Reading a nanobody's contacts with a glutaredoxin domain-containing protein, mutation by mutation

The target is a glutaredoxin domain-containing protein from Chloroflexota, and the sequence shown may be only one domain of it: MPNTEQPPADGVAIVYTHPTCGYCVLLKEDLSKDQIEYREIDVSKEPEKWSEVERLSGGDKITPVMVTATGEVEIGYKGIGCNYG
The binder is a nanobody, a single antibody domain of 119 residues, and it starts as: QVKLQESGGGLVQPGGSLRLSCASSVPVSSIDFIGWYRQAPGKQRELVAGIFSYGSTYYADSVKGRFTISRDDAKNTVFLQMNSLTTEDTAVYYCNALYQDDDGLAEYWGQGTQVTVSS

Predicted starting complex, target first:
């Protein structure tokens, strides 16, 4: 089953990131090149948001994690992310 | 399998410069992203600079304007020129490659090179 979540209320993708993670840079570059609007949540600045990341990822402190505009959850960049746990 | 070998680390005084090299076993032009990470004792490894296969570069705010990443396709090497060094730059620096092969995107690391900035 694909990972799904309630779509963001404003229809804008949400990306959970950490500034030390190169995969977050790659994901954001891809989204920008594809002109996909997103809201970034930097978990190093909002550490309480790790609980959301863990919920979405099935228990991992991993970045990036994206909730797409349609509610699909994408863990990592093409399946690869940075673990902080 | 991508193998990466860093070199160029050492001891330098504040205000000084070092140039790190990362030699690759595959053409650097074929690697999707090459990054330099650093890890100081007791801290998490952080990305400080990177270069995409299409030539765009990334720099962390803490090094912007002082560090320059470049790629030499003929030498199969990526360089990190580090200028105006401070003690806060003391760390082990790791080269990292994200390489797309037949099985998907894979991550490779070098063994690291120590940079110590001390008076």
């Amino acid at each position: 089953m694909p990972n799904t979540e309630q779509p963001p209320a404003d229809g804008v993708a949400i990306v959970y990131t950490h500034p030390t993670c190169g995969y977050c840079v790659l994901l954001k570059e891809d989204l920008s090149k594809d002109q996909i609007e997103y809201r970034e949540i930097d978990v190093s600045k909002e550490p309480e948001k790790w609980s959301e990341v863990e919920r979405l990822s099935g228990g991992d402190k991993i970045t990036p994690v994206m909730v797409t505009a349609t509610g699909e959850v994408e863990i990592g960049y093409k399946g690869i992310g940075c673990n902080y746990g | 399998q991508v193998k990466l070998q860093e070199s160029g680390g050492g001891l330098v005084q504040p205000g000084g410069s070092l140039r790190l090299s990362c030699a690759s076993s595959v053409p650097v032009s074929s690697i999707d992203f090459i990054g330099w990470y650093r890890q100081a004792p007791g801290k998490q490894r952080e990305l400080v600079a990177g270069i995409f296969s299409y030539g765009s570069t990334y720099y962390a705010d803490s090094v912007k304007g002082r560090f320059t990443i470049s790629r030499d396709d003929a030498k199969n090497t990526v360089f990190l020129q580090m200028n105006s060094l401070t003690t806060e730059d003391t760390a082990v620096y790791y080269c990292n490659a994200l390489y797309q092969d037949d099985d998907g995107l894979a991550e490779y690391w070098g063994q690291g090179t120590q940079v110590t900035v001390s008076s």

Numbering runs straight along each chain as shown, so the nanobody positions do not follow an antibody numbering scheme. Glutaredoxins are small proteins that use cysteines to exchange disulfide bonds.

The site on the target combines a helical stretch, with Gly22, Tyr23, Val25, Leu26 and Glu29, and nearby loops that supply Pro19, Thr20, Cys21, Tyr77, Lys78 and Ile80. Much of this surface is hydrophobic, with charge at Glu29 and Lys78. In the starting design, Phe33 in CDR1 sits against the target's Leu26. In CDR2, Phe52 covers Val25, Leu26 and Glu29, while Tyr58 meets Val25. In CDR3, Leu98 lies against Tyr23 and Leu26, Leu105 reaches Tyr77 and Ile80, and Glu107 both touches and hydrogen-bonds to Tyr23. From the framework, the Tyr37 side chain hydrogen-bonds to the backbone of Gly22, and Glu46 rests on Thr20.

Every structure and every ranking below was computed, not measured in an experiment. Each trial starts from the working design, meaning the best one so far, and its mutations are kept only if the result ranks higher.

Trial 1 makes p.Tyr58Asp/p.Leu105Phe. Tyr58, in CDR2, lies against the target's Val25, and Leu105, in CDR3, covers Tyr77 and Ile80. The pair ranks far worse, so the working design is unchanged. The model finds no trustworthy placement for the variant, so there are no new contacts to read. Asp58 would probably set a negative charge against hydrophobic Val25, but the trial cannot divide the blame between the two mutations.

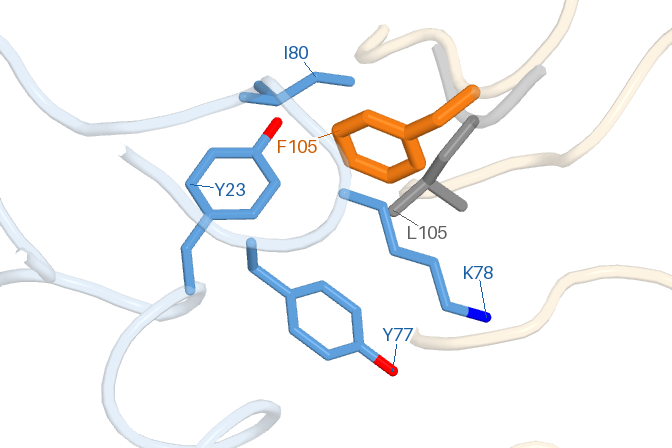
Close-up of p.Leu105Phe laid onto the earlier design's pose, with the old side chain in gray, the new one in orange and target residues Tyr23, Tyr77, Lys78 and Ile80 in blue. These views use one predicted model apiece and draw its polar contacts as dashes; some don't hold up in repeat predictions, and the text doesn't count them.

Trial 2 makes p.Phe52Leu/p.Gln100Glu. Phe52, in CDR2, spreads over the target's Val25, Leu26 and Glu29, while Gln100, in CDR3, only grazes Lys78. The double mutant ranks far better and becomes the working design. Leu52 keeps Leu26 and Glu29 but gives up Val25, which Phe33 now reaches along with Gly22. The binder's Asp32 also comes to rest on Leu26. Glu100 forms a salt bridge with Lys78, and this pairing of opposite charges is a likely contributor, though the share owed to each mutation stays unknown.

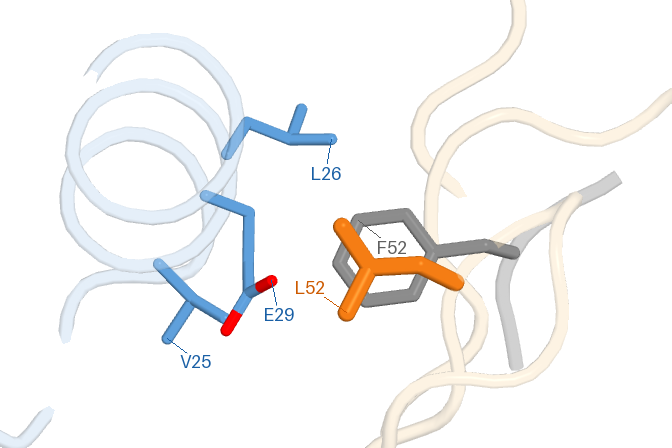
Close-up of p.Phe52Leu beside target residues Val25, Leu26 and Glu29.

Trial 3 makes p.Leu98Gly/p.Glu100Tyr/p.Leu105Lys, all in CDR3. Leu98 touches the target's Gly22, Tyr23 and Leu26, Glu100 holds its salt bridge with Lys78, and Leu105 covers Tyr23, Tyr77 and Ile80. This variant is predicted to impair binding severely, and the working design stands. No reliable pose emerges. Together the mutations remove two hydrophobic side chains and a favorable charge, which probably leaves CDR3 with little to hold on to, but no single change can be singled out.

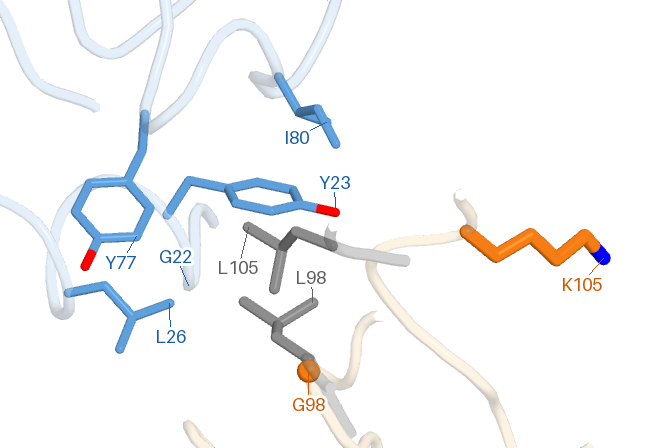
Close-up of p.Leu105Lys and p.Leu98Gly laid onto the earlier design's pose, near target residues Gly22, Tyr23, Leu26, Tyr77 and Ile80.

Trial 4 makes p.Leu105Tyr alone. Leu105 sits in CDR3 against the target's Tyr23, Tyr77 and Ile80. The mutant ranks far lower and is not carried forward. Tyr105 keeps all three contacts and adds Lys78, while Asp32 elsewhere loses its hold on Leu26. The contact list therefore does not account for so large a drop. One possibility is that the bigger, more polar side chain fits poorly in a space that leucine fills well.

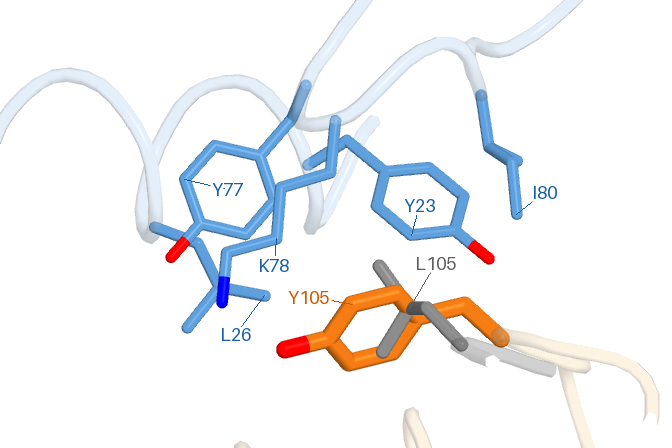
Close-up of p.Leu105Tyr near target residues Tyr23, Leu26, Tyr77, Lys78 and Ile80.

Trial 5 makes p.Tyr54Leu/p.Glu100Gln/p.Leu105Ile. Tyr54, in CDR2, rests on the target's Lys33, Glu100 is salt-bridged to Lys78, and Leu105 covers Tyr23, Tyr77 and Ile80. The combination ranks worse, so none of it is kept. Leu54 has only a faint contact with Lys33, Gln100 holds Lys78 by a hydrogen bond, and Ile105 loses Tyr77. Asp32 also leaves Leu26. Replacing a charged partner for Lys78 with a neutral one may weaken the attraction, but the three effects are not separated.

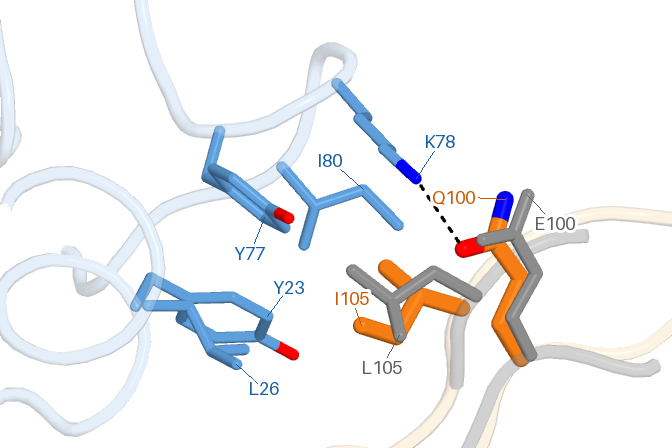
Close-up of p.Leu105Ile and p.Glu100Gln near target residues Tyr23, Leu26, Tyr77, Lys78 and Ile80.

Trial 6 makes p.Leu52Glu/p.Tyr54Asp/p.Tyr58Glu, which places three acidic residues in CDR2. Leu52 lies on the target's Leu26 and Glu29, Tyr54 on Lys33, and Tyr58 on Val25. The result ranks far worse and the working design does not change. Again the model offers no dependable pose. Charged side chains probably make poor substitutes where the partners are hydrophobic, as Val25 and Leu26 are, though which of the three does the most harm cannot be told.

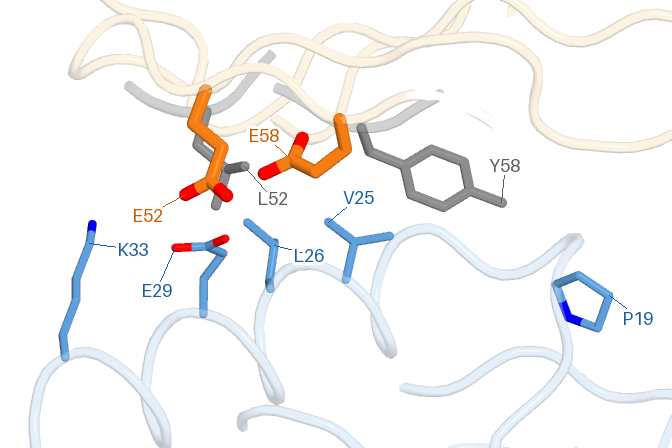
Close-up of p.Leu52Glu and p.Tyr58Glu near target residues Pro19, Val25, Leu26, Glu29 and Lys33.

Trial 7 makes p.Leu98Ile. Leu98, in CDR3, touches the target's Gly22, Tyr23 and Leu26. The mutation is predicted to improve binding and enters the working design. Ile98 meets the same three residues, while Asp32 loses its packing against Leu26 and Glu107 its hydrogen bond to Tyr23. The contacts thus give no reason for the gain. Isoleucine has the same size and greasiness as leucine but a different shape, which may suit this spot slightly better.

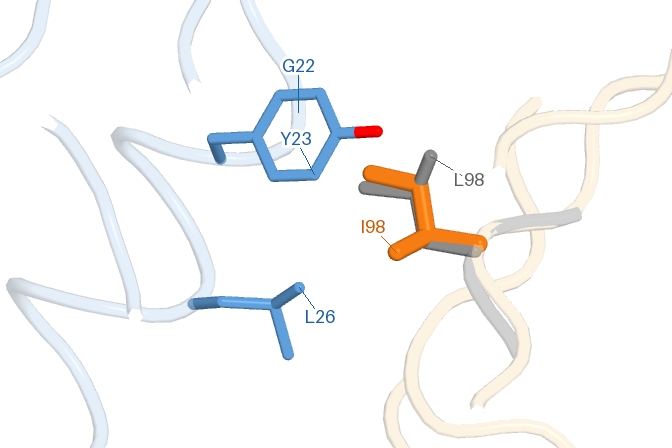
Close-up of p.Leu98Ile beside target residues Gly22, Tyr23 and Leu26.

Trial 8 makes p.Asp32Asn. Asp32, in CDR1, now has only a marginal contact with the target's Leu26. The mutant ranks about level with the working design, which is left as it is. Asn32 has the same marginal contact. Removing a charge probably matters little where the side chain has so little to do.

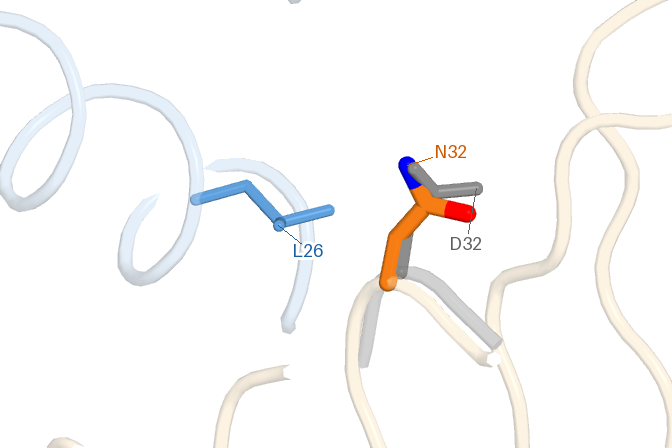
Close-up of p.Asp32Asn near target residue Leu26.

Trial 9 makes p.Asp102Tyr. Asp102 belongs to CDR3 but has no steady contact with the target. The ranking is essentially unchanged, and the mutation is not adopted. Tyr102 finds no steady partner either, so even a large change of side chain appears to have nothing to act on here.

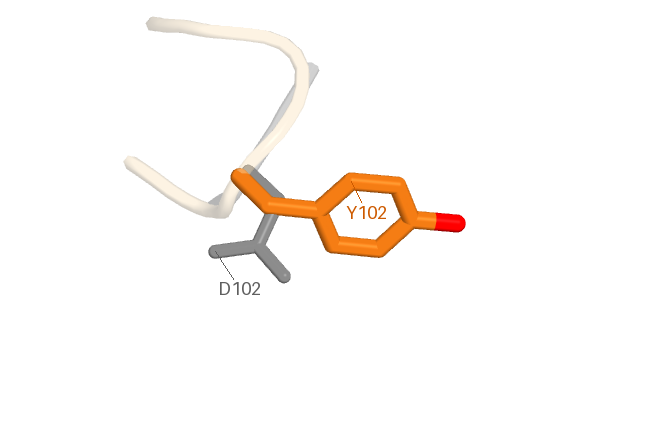
Close-up of p.Asp102Tyr, with no target residue close enough to be drawn.

Trial 10 makes p.Leu105Phe, this time by itself. In the working design Leu105 lies against the target's Tyr23, Tyr77, Lys78 and Ile80. The mutant ranks lower and is dropped. Phe105 touches all four residues, yet the salt bridge between Glu100 and Lys78 disappears. The larger aromatic ring may crowd its surroundings, at the expense of that charge pair.

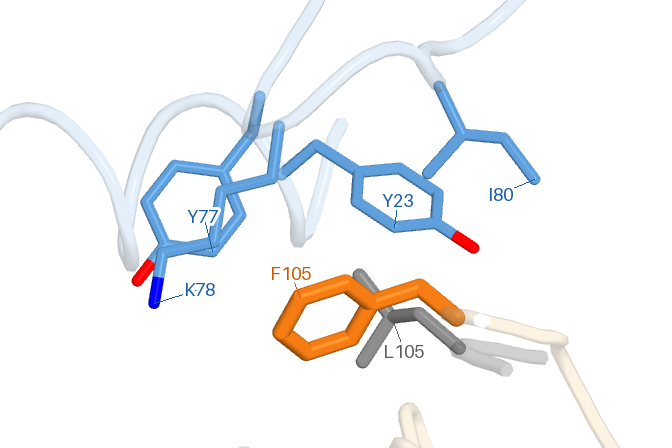
Close-up of p.Leu105Phe near target residues Tyr23, Tyr77, Lys78 and Ile80.

Trial 11 makes p.Phe33Asp/p.Ser56Arg. Phe33, in CDR1, covers the target's Gly22, Val25 and Leu26, and Ser56, in CDR2, brushes Glu29. The pair ranks far worse, so the working design stays. The binder shifts on the surface. Arg56 gains salt bridges with Glu29 and Asp30, a hydrogen bond to Tyr77 and contact with Leu26, but Asp33 keeps only a light touch on Tyr23. Contacts made by Tyr37, Leu52 and Tyr54 are lost too. The new charge pairs apparently do not repay the loss of a hydrophobic anchor, although the two mutations were not tested apart.

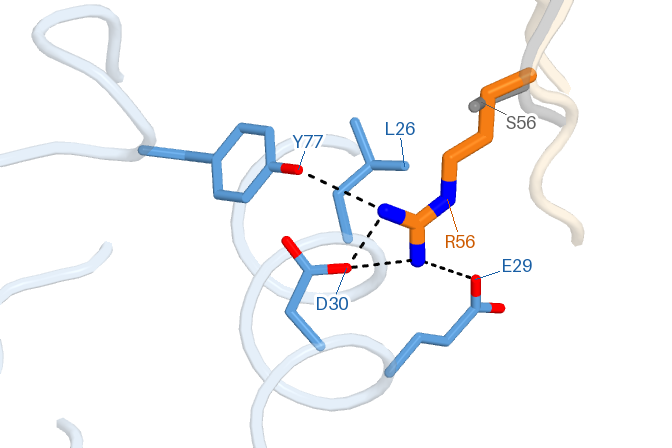
Close-up of p.Ser56Arg in the new pose, with the old binder laid onto it, near target residues Leu26, Glu29, Asp30 and Tyr77.

Trial 12 makes p.Asp32Asn/p.Tyr54Ser/p.Tyr58Leu. Asp32 grazes the target's Leu26, Tyr54 rests on Lys33, and Tyr58 lies on Val25. The triple mutant ranks better and becomes the working design. Asn32 now sits firmly on Leu26, Ser54 only skims Glu29, and Leu58 keeps Val25. Leu52 trades Leu26 for Val25, and Tyr37 loses its hydrogen bond to the backbone of Gly22. A compact hydrophobic residue at 58 plausibly suits Val25, but p.Asp32Asn was neutral in trial 8, and nothing here shows which mutation, or which combination, brings the gain.

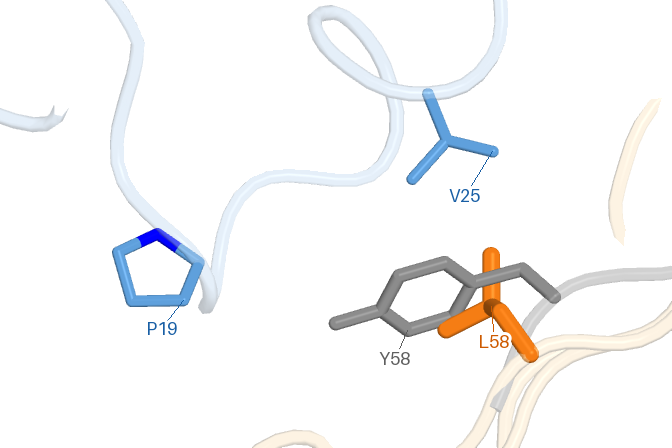
Close-up of p.Tyr58Leu near target residues Pro19 and Val25.

Trial 13 makes p.Leu52Lys/p.Leu58Phe. Leu52 touches the target's Val25 and Glu29, and Leu58 touches Val25. Predicted binding is strongly impaired, and both mutations are discarded. Lys52 forms a salt bridge with Glu29 but loses Val25, Phe58 stays on Val25, and Asn32 comes away from Leu26. The added charge pair seems not to make up for lost hydrophobic contact, with the caveat that Phe58 may share the blame.

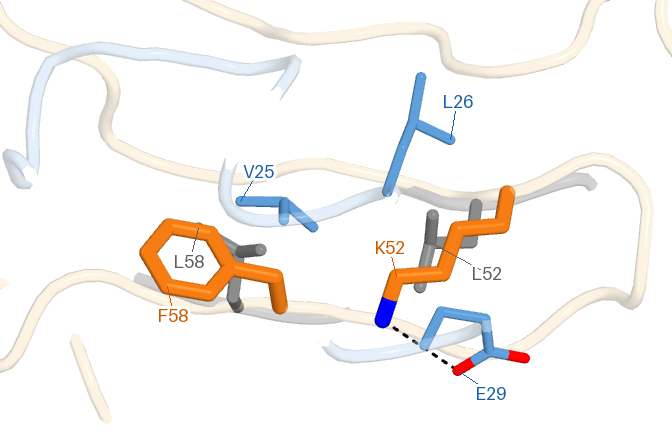
Close-up of p.Leu52Lys and p.Leu58Phe near target residues Val25, Leu26 and Glu29.

Trial 14 makes p.Leu52Ala/p.Leu58Ile/p.Leu105Asp. Leu52 covers the target's Val25 and Glu29, Leu58 covers Val25, and Leu105 covers Tyr23, Tyr77 and Ile80. The variant ranks far worse and is not kept. Ala52 retains only Glu29, Ile58 still meets Val25, and Asp105 is reduced to weak contacts. Ser54 and Ser56 gain hydrogen bonds to Glu29, while Tyr37 loses its contacts with Thr20. Less hydrophobic surface at 52 and 105 is the likeliest common thread, but the parts cannot be weighed separately.

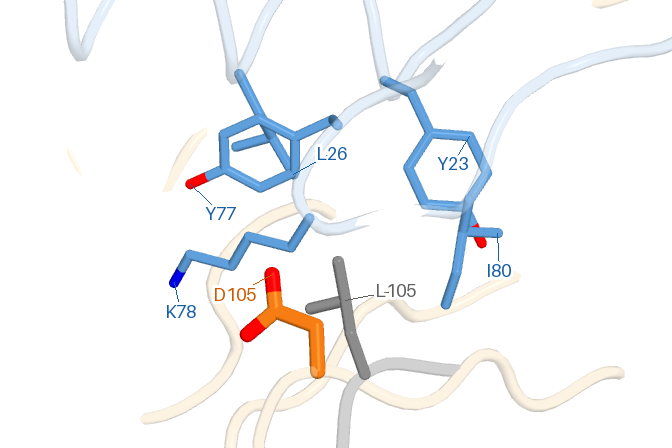
Close-up of p.Leu105Asp near target residues Tyr23, Leu26, Tyr77, Lys78 and Ile80.

Trial 15 makes p.Phe33Thr. Phe33 rests on the target's Gly22, Val25 and Leu26. This one mutation sends the ranking far down, and the working design is retained. The model no longer places the binder with confidence. Threonine is smaller and more polar, so it probably cannot replace the broad hydrophobic contact of the ring.

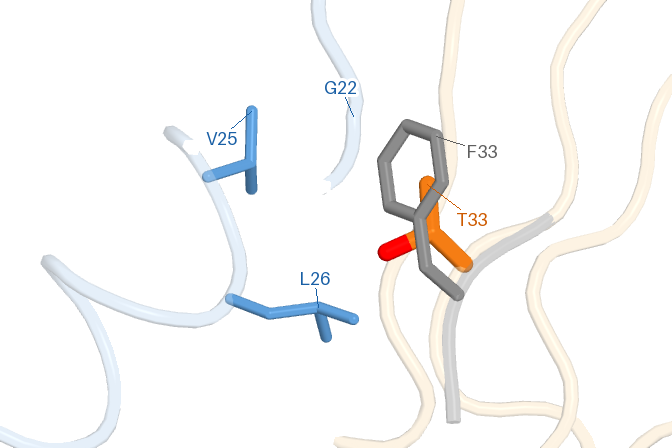
Close-up of p.Phe33Thr laid beside target residues Gly22, Val25 and Leu26.

Trial 16 makes p.Phe33Val/p.Leu105Ile. Phe33 covers the target's Gly22, Val25 and Leu26, and Leu105 covers Tyr23, Tyr77 and Ile80. The pair ranks far lower and is rejected. Val33 reaches only Leu26, whereas Ile105 keeps all three of its contacts. Valine is hydrophobic but small, so lost reach at 33 is a reasonable suspect, though not an isolated one.

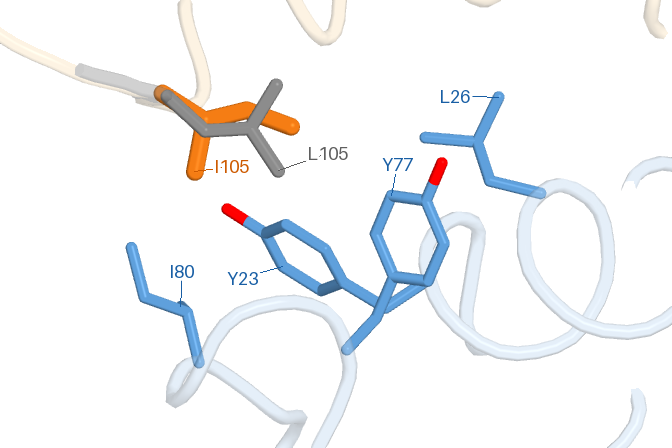
Close-up of p.Leu105Ile near target residues Tyr23, Leu26, Tyr77 and Ile80.

The best design overall is therefore the one from trial 12, which is predicted to rank far better than the start and has a confidently modelled interface. It carries p.Asp32Asn/p.Phe52Leu/p.Tyr54Ser/p.Tyr58Leu/p.Leu98Ile/p.Gln100Glu: QVKLQESGGGLVQPGGSLRLSCASSVPVSSINFIGWYRQAPGKQRELVAGILSSGSTLYADSVKGRFTISRDDAKNTVFLQMNSLTTEDTAVYYCNAIYEDDDGLAEYWGQGTQVTVSS

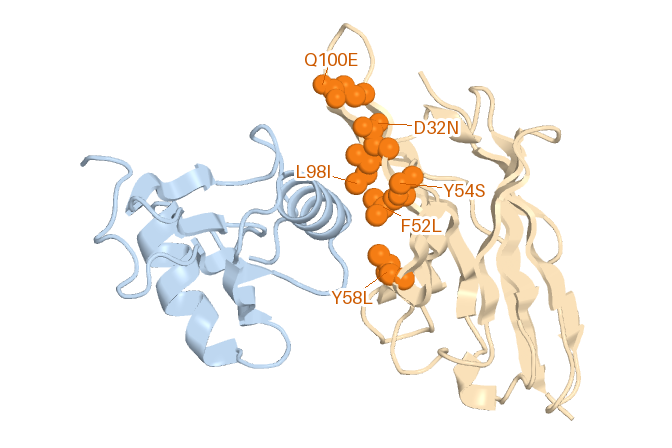
The whole final complex, with the target in pale blue, the binder in pale orange and the side chains that differ from the start as orange spheres.

What the predictions favor for this target is a binder that is mostly hydrophobic at the center, with one well-placed charge. Position 33 wants a large aromatic: phenylalanine spans Gly22, Val25 and Leu26, threonine alone fails badly, and aspartate and valine fail in company. Position 105 wants leucine against Tyr23, Tyr77 and Ile80, since phenylalanine and tyrosine each rank lower alone, and isoleucine, lysine and aspartate appear only in losing combinations. Position 98 favors isoleucine over leucine, by a margin the contacts do not explain.

The evidence is looser elsewhere because mutations came together. Leucine at 52 and 58 belongs to the best design, and charged replacements at either position appear only in variants that rank far worse. Glutamate at 100 pairs with Lys78 and arrived with a large gain, shared with p.Phe52Leu. Positions 32 and 102 tolerate the single changes tried. The main thing to avoid is giving up hydrophobic contact with Val25 and Leu26 for a new charge, even one that finds a partner in Glu29. A longer list of contacts is not a safe guide either, as tyrosine at 105 shows.